Minibinder design against the FAD-binding domain of the anthranilate 1,2-dioxygenase electron transfer component

Target, the FAD-binding FR-type domain of this Acinetobacter baylyi protein: ETLKIATVVTGVELVSETTAILHLDASQHVKQLDFLPGQYARLQIPDTDDWRSYSFANRPNASNQLQFLIRLLPNGVMSNYLRERCQVGQTLIMEAPLGSFYLR

Starting binder, 88 residues: RRSTEEIKKEIKEAKSKEELVEIFSKAAEEYKGEFETKGVADLKFLYVLLDKIEKFPGGDSLVDILFEKIHRAETVEDLIEIVKEVLQ

The predicted pose of the binder on its target:
């Protein structure tokens, strides 16, 4: 079942030249978010009608902490947001979980 | 076991896709627990692997495929097989 949830940015971690981890806190949603390997979320770029989809890069957990791998692109809308505007404490609206079940 | 920084160095120094598969497979096995309990985001050497692959001829296409598929892996065996298949 897909939910629309407000999340809070808790960090942006540059893990390599081309990849960042976006850390989001979804604990305002009290019930644990369950998602399977390969499922994804749609994240809204603040103050825009732009949404981008990213697969969950961590496992479901009781504190609803989420991690997403973001490939850093020169002209990507999410990449530009992360480089230029994103700050800890900002709200990102998320629709999740999406995608088919994967057995692997 | 080797540290994450040691593994990153080995990846940066590798000269072939075959060498990368060997390095990554051993490293993923050493960090099986972290991957299977915390997910792909916890394997920090994976991202150095992706950067390295991108520098090979045709590497951006390989990285695109890997980036899509690695999230489907439930076990470290799944993850290693994905890397092997893409880099073969």
């Amino acid at each position: 079942e897909t939910l629309k949830i407000a999340t809070v940015v808790t960090g942006v971690e540059l893990v390599s030249e081309t990849t960042a981890i976006l850390h989001l806190d979804a604990s305002q949603h009290v019930k644990q978010l369950d998602f399977l390997p390969g499922q994804y979320a749609r994240l809204q770029i603040p103050d825009t009608d732009d949404w981008r989809s990213y697969s969950f890069a961590n496992r479901p957990n009781a504190s609803n902490q989420l991690q997403f791998l973001i490939r850093l692109l020169p002209n990507g809308v999410m990449s530009n947001y992360l480089r230029e505007r994103c700050q800890v404490g900002q709200t990102l609206i998320m629709e999740a979980p999406l995608g088919s079940f994967y057995l692997r | 076991r080797r540290s994450t920084e040691e593994i990153k160095k080995e990846i940066k120094e590798a000269k072939s896709k075959e060498e990368l598969v060997e390095i990554f497979s051993k490293a993923a096995e050493e960090y099986k627990g972290e991957f299977e309990t915390k997910g792909v985001a916890d394997l920090k050497f994976l991202y150095v692997l992706l950067d390295k692959i991108e520098k090979f001829p045709g590497g951006d296409s390989l990285v695109d495929i890997l980036f899509e598929k690695i999230h489907r892996a439930e076990t470290v065996e799944d993850l290693i097989e994905i890397v092997k298949e893409v880099l073969q």

The site is a face of target strands and adjoining loops. The binder's loop at V40 and A41 hydrogen-bonds, backbone to backbone, with target A57, while the backbones of F35 and E36 bond to target R59. Helix 3 lies over target V15 to T19, and helix 4 covers target S55, L69 and R71. Target residues are always labelled as such, and all others are the binder's.

All structures and binding outcomes here are computed, and none is measured. Each round edits the parent, meaning the best design so far, and is compared with it.

Round 1 combines K38G, K44R and H71F, and the outcome is a predicted gain in binding. Position 38, in helix 2, only grazes the target before and after, and R44 keeps the lysine's salt bridge to target E13. F71, in helix 4, rests on target S55, A57 and L69 and bonds to the backbone of target G38, just as the histidine does. A less polar ring may suit this largely hydrophobic patch, but the contacts do not single out any edit. All three carry forward.

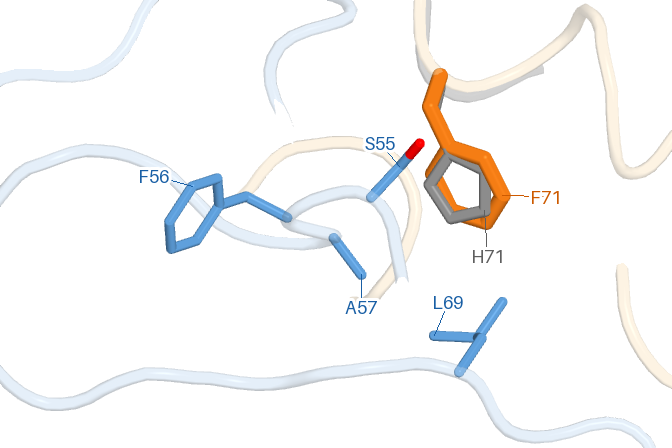
H71F beside target S55, F56, A57 and L69, with the old side chain gray, the new one orange and the target's residues blue. Throughout, dashed lines are the polar contacts of just the one model drawn; the text follows the consensus of the predictions, so the two can differ.

In round 2, once R2Q and Y47P are made, the modelled interaction is strengthened. Position 2 has no lasting contact either way. In helix 3, the tyrosine spans target V15, I21 and L69, whereas the compact proline sits on target V15 and T19. R44 now reaches target I21 and D51 settles against target T18, so removing the large ring may let the neighbours fit more closely. Proline is also usually tolerated near the start of a helix. This variant becomes the parent.

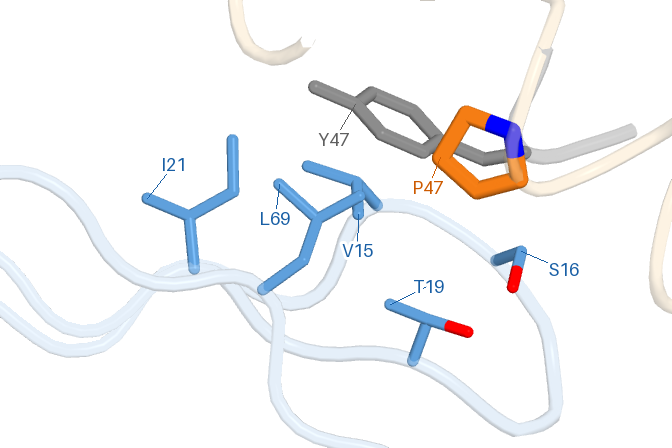
Y47P with target V15, S16, T19, I21 and L69.

With D51H and F67W in round 3, predicted binding goes down sharply. D51, in helix 3, hydrogen-bonds to target S16 and T18 and the backbone of target E17. Histidine makes none of these bonds, and the binder shifts position. W67 still lies on target L69 and R71, so the lost hydrogen bonds are the likelier cause. The parent stays.

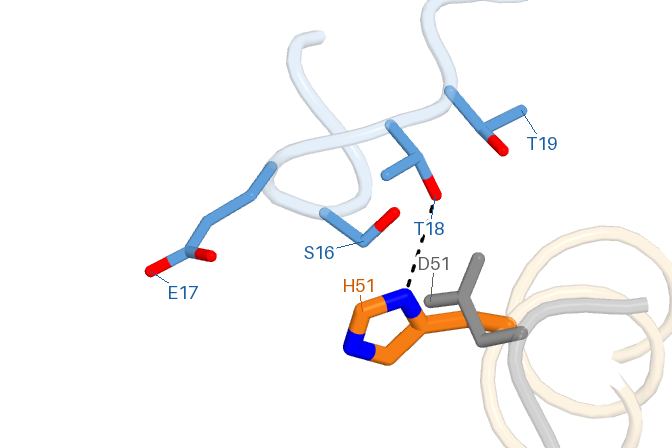
D51H with target S16, E17, T18 and T19.

When round 4 introduces F35L, G39I and F67Y, modelled binding is greatly weakened. Y67 adds target I70 to its contacts, and I39 leans on target F35 and P37, which the glycine does not. However, positions 35 and 36 lose their backbone bonds to target R59, and V40 loses its bond to target A57. The added hydrophobic contact apparently cannot make up for a disturbed backbone, and the edits are dropped.

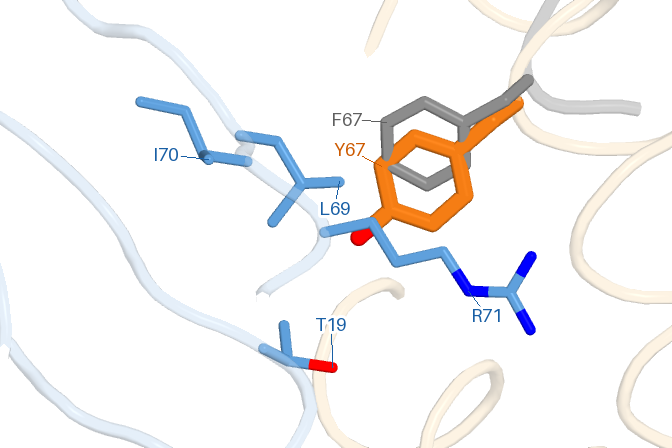
F67Y with target T19, L69, I70 and R71.

Round 5, E54D with D60E, leaves the predicted interaction about where it is. The shorter acid at 54, in helix 3, still forms a salt bridge with target R71, and E60 only brushes that arginine. The long, flexible target side chain can probably meet either acid. Neither edit is kept.

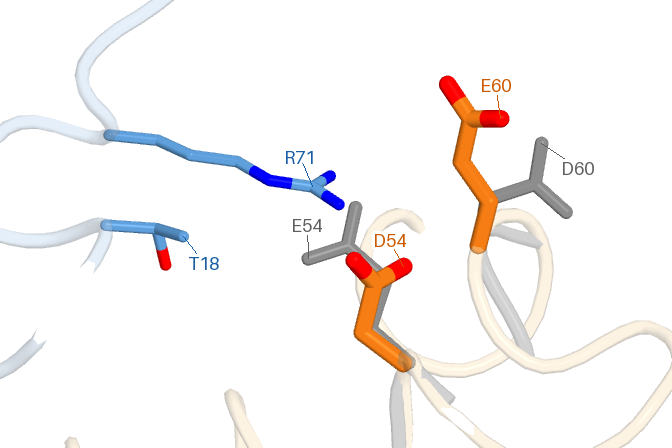
E54D and D60E with target T18 and R71.

As a variant of the parent, round 6, with G39S and D51I, is predicted to be a far weaker binder. No reliable bound arrangement emerges, so there are no new contacts to read. Isoleucine cannot supply the side-chain hydrogen bonds of D51, and serine may restrict a loop shape that glycine allows. Either could matter, and both are discarded.

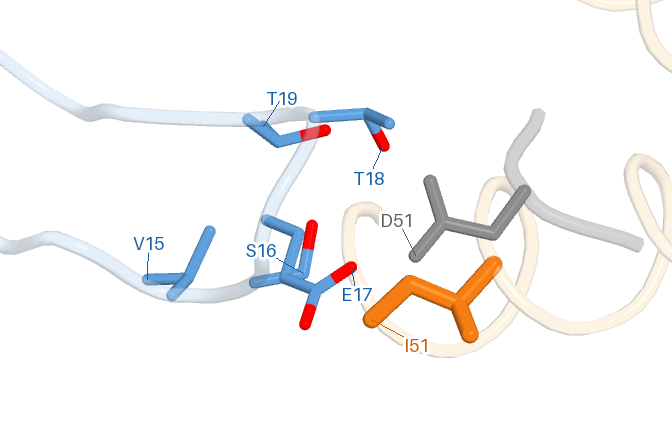
D51I with target V15, S16, E17, T18 and T19.

The outcome of G38L and F71E in round 7 is a predicted loss of binding. Leucine, like glycine, hardly reaches the target. E71 stays on target S55 and A57 but gives up target L69 and the backbone bond to target G38. A charged group is plausibly a poor substitute for a ring on this hydrophobic patch. The parent is unchanged.

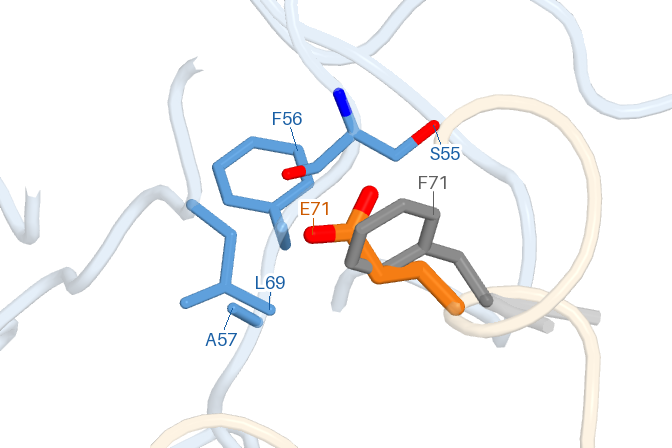
F71E with target S55, F56, A57 and L69.

Once G38D and D51E are made in round 8, the modelled interaction is undermined. Position 38 remains peripheral. E51 keeps the bond to the backbone of target E17, and stays near that residue's like charge, but loses the bonds to target S16 and T18. One extra methylene seems to carry the carboxylate past both hydroxyls. A new salt bridge from D60 to target R71 does not offset the change, and the variant is set aside.

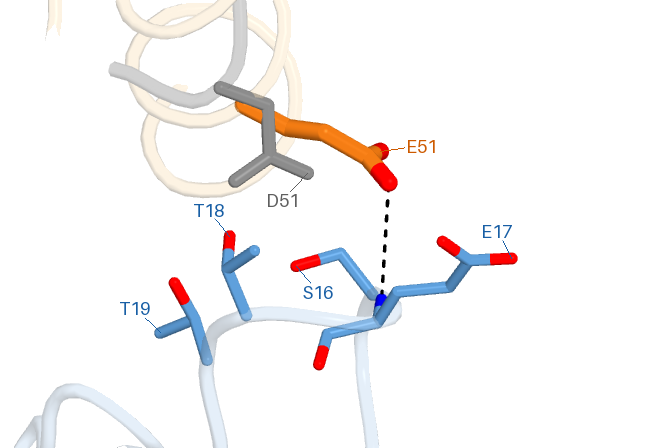
D51E with target S16, E17, T18 and T19.

With E29K and G38Q in round 9, predicted binding essentially stays put. Position 29, in helix 2, is clear of the target with either charge. Q38 gains a backbone-to-backbone bond with target R59, and E74 also bonds to that residue through its backbone, with no evident benefit. Position 38 can therefore hold a sizeable side chain, but the parent keeps its glycine and E29.

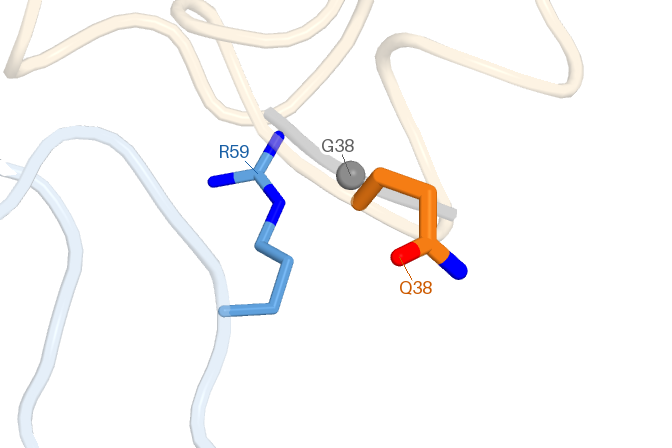
G38Q with target R59.

When E36D, E54F and F71L are introduced in round 10, predicted binding is much weakened. D36 no longer bonds to target R59, F54 trades the salt bridge with target R71 for contact with target T18, and L71 falls short of target L69 and loses the bond to target G38. The binder moves, and both loop bonds to target A57 break. With so many anchors gone, no one edit can be blamed, and none is kept.

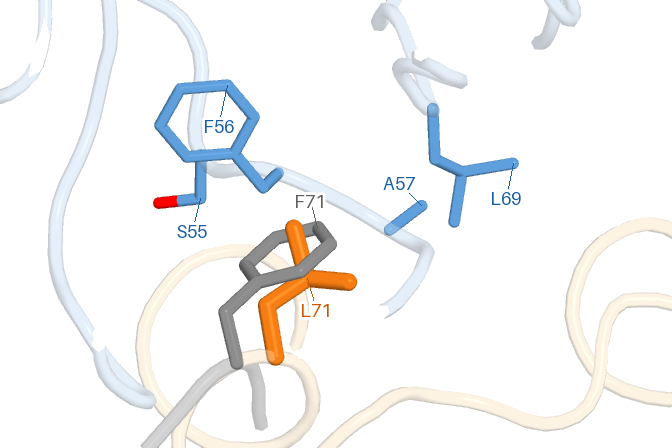
F71L with target S55, F56, A57 and L69.

Round 11 brings F35L, E36V and D51E, which greatly weaken the modelled interaction. L35 and V36 lose their backbone bonds to target R59, though the valine rests against it. E51 touches target V15 and S16 without hydrogen-bonding. The binder shifts, and V40 and A41 unpair from target A57. Nonpolar contacts again appear to be a poor exchange for well-aligned hydrogen bonds. The parent stands.

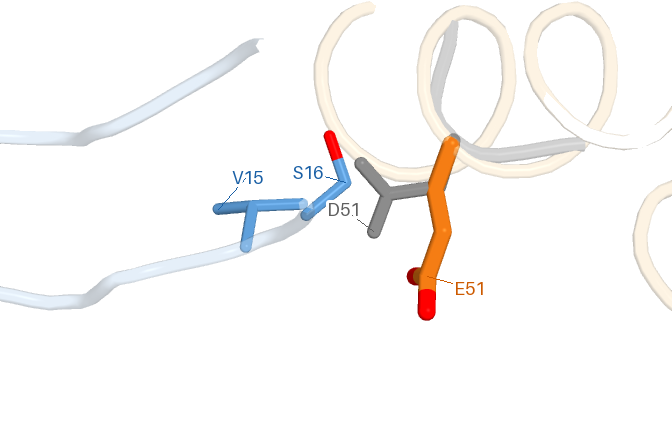
D51E with target V15 and S16, the old binder laid onto the new pose.

The round 12 variant, carrying P47R, D51E and E54R, is expected to bind far more weakly. It has no dependable modelled position, so any explanation rests on the parent's contacts. R47 would put a long, charged side chain where proline fits against target V15 and T19, R54 would face the like charge of target R71, and E51 has already shown a poorer hydrogen-bonding fit. All three are dropped.

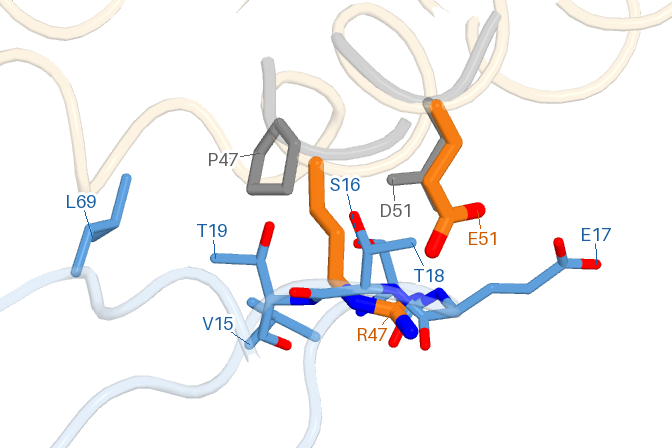
P47R and D51E with target V15, S16, E17, T18, T19 and L69, the variant laid onto the earlier design's pose.

The outcome of F35N and E74I in round 13 is a large predicted loss of binding. In the loop after helix 4, I74 leaves target P37 for target R104 and makes a backbone bond to target R59. N35 loses contact, the binder shifts, and the backbone bonds of E36, V40 and A41 disappear. Although F35 bonds through its backbone, its ring may hold this stretch in shape. Neither edit carries forward.

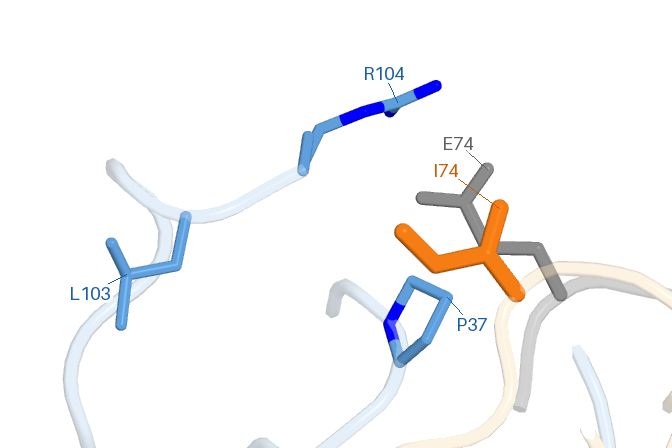
E74I with target P37, L103 and R104.

Once E36V and A73S are made in round 14, the predicted interaction is badly undermined. Position 73, in a loop, has only glancing contact before and after. V36 again lies against target R59 instead of bonding to it. The binder shifts, costing V40 its bond to target A57 and R44 its salt bridge. Valine, branched close to the backbone, may distort the end of helix 2, though A73S could contribute. The parent stays.

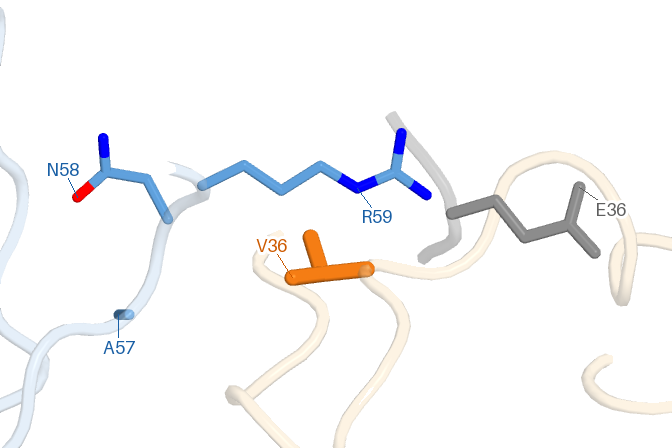
E36V with target A57, N58 and R59.

With R44K, E54S and F71L in round 15, modelled binding drops steeply. K44 loses the arginine's contacts with target E13, V15 and I21, and S54 does not reach target R71. L71 keeps the bond to target G38 but again misses target L69. Lysine does pair with target E13 in the starting design, so its failure here probably depends on the surrounding changes. The edits are discarded.

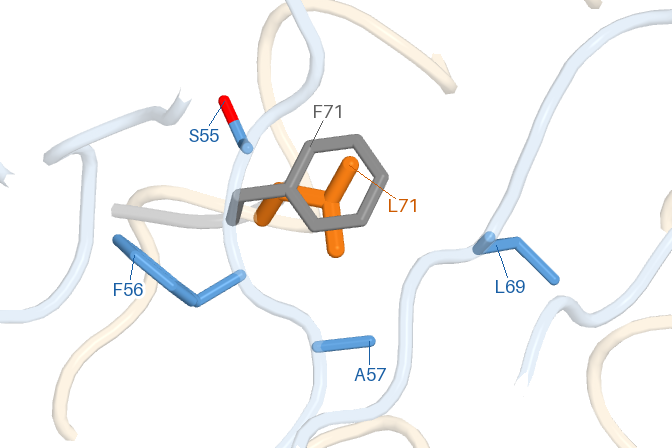
F71L with target S55, F56, A57 and L69.

When F35D, A41V and D60E are introduced in round 16, predicted binding is greatly weakened. D35 loses the bond to target R59. V41 still touches target A57, but neither it nor V40 pairs with that backbone, perhaps because valine is too bulky for so close an approach. E60 gains a salt bridge to target R71 while R44 loses its own to target E13. The parent is retained.

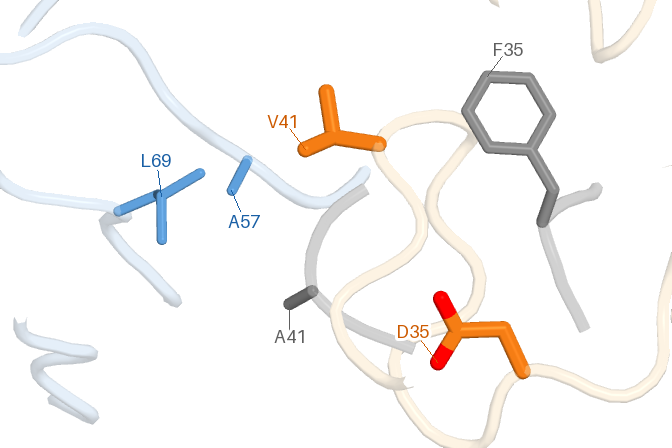
A41V and F35D with target A57 and L69, the old binder laid onto the new pose.

Round 17, E36R with E54Q, leaves the modelled interaction much as it is. R36 keeps the backbone bond to target R59 despite the reversed charge, which suggests that backbone geometry matters more than charge there. Q54 replaces the salt bridge to target R71 with a hydrogen bond, so a neutral polar partner seems sufficient. With no gain, the parent stays.

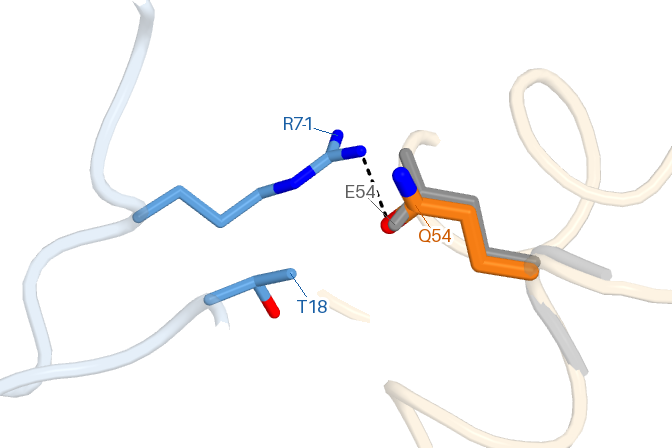
E54Q with target T18 and R71.

As a variant of the parent, round 18, with F35Q and R44F, is predicted to be a much weaker binder. Neither new residue holds a contact. Phenylalanine cannot form a salt bridge with target E13, and it also misses target V15 and I21. The bonds to target R59 from positions 35 and 36 are lost, as are those from D51 to target E17 and T18. Both edits are dropped.

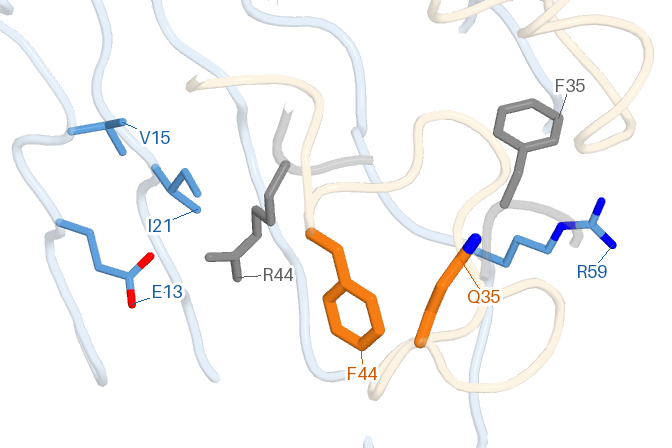
R44F and F35Q with target E13, V15, I21 and R59.

The best design overall comes from round 2 and carries R2Q, K38G, K44R, Y47P and H71F. It is predicted to bind far better than the start, with a confidently modelled interface.

Final binder: RQSTEEIKKEIKEAKSKEELVEIFSKAAEEYKGEFETGGVADLRFLPVLLDKIEKFPGGDSLVDILFEKIFRAETVEDLIEIVKEVLQ

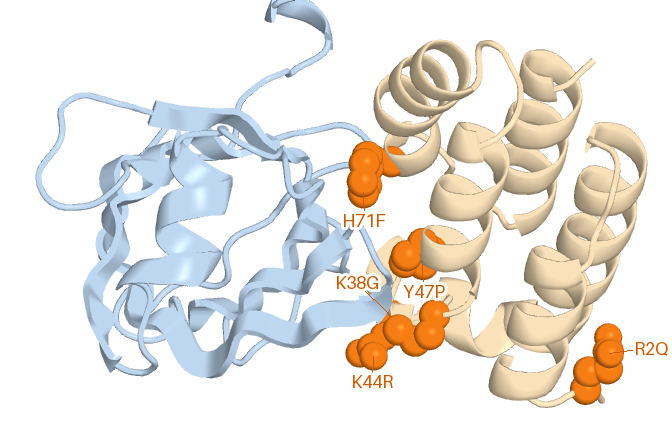
The whole final complex, with the target pale blue, the binder pale orange and the side chains that differ from the start as orange spheres.

The predictions favor a binder whose V40 and A41 pair with the backbone of target A57, and whose positions 35 and 36 bond to target R59. That arrangement goes with phenylalanine at 35, glycine at 39, alanine at 41 and a long side chain, glutamate or arginine, at 36. They also favor arginine at 44 for target E13, V15 and I21, a compact proline at 47 over target V15 and T19, and aspartate at 51 for the hydrogen bonds to target S16, E17 and T18. Helix 4 does best with phenylalanines at 67 and 71 covering target L69, while target R71 is met by V63, D64 and an acid or glutamine at 54.

The predictions argue against replacing F35 or D51, even with similar residues, and against valine or aspartate at 36, larger residues at 39 or 41, and leucine or glutamate at 71. They also disfavor losing the polar partners of target E13 and R71. Since every round changes several residues, these preferences are inferred from combinations, and the broadest is that new hydrophobic contacts do not pay for lost hydrogen bonds.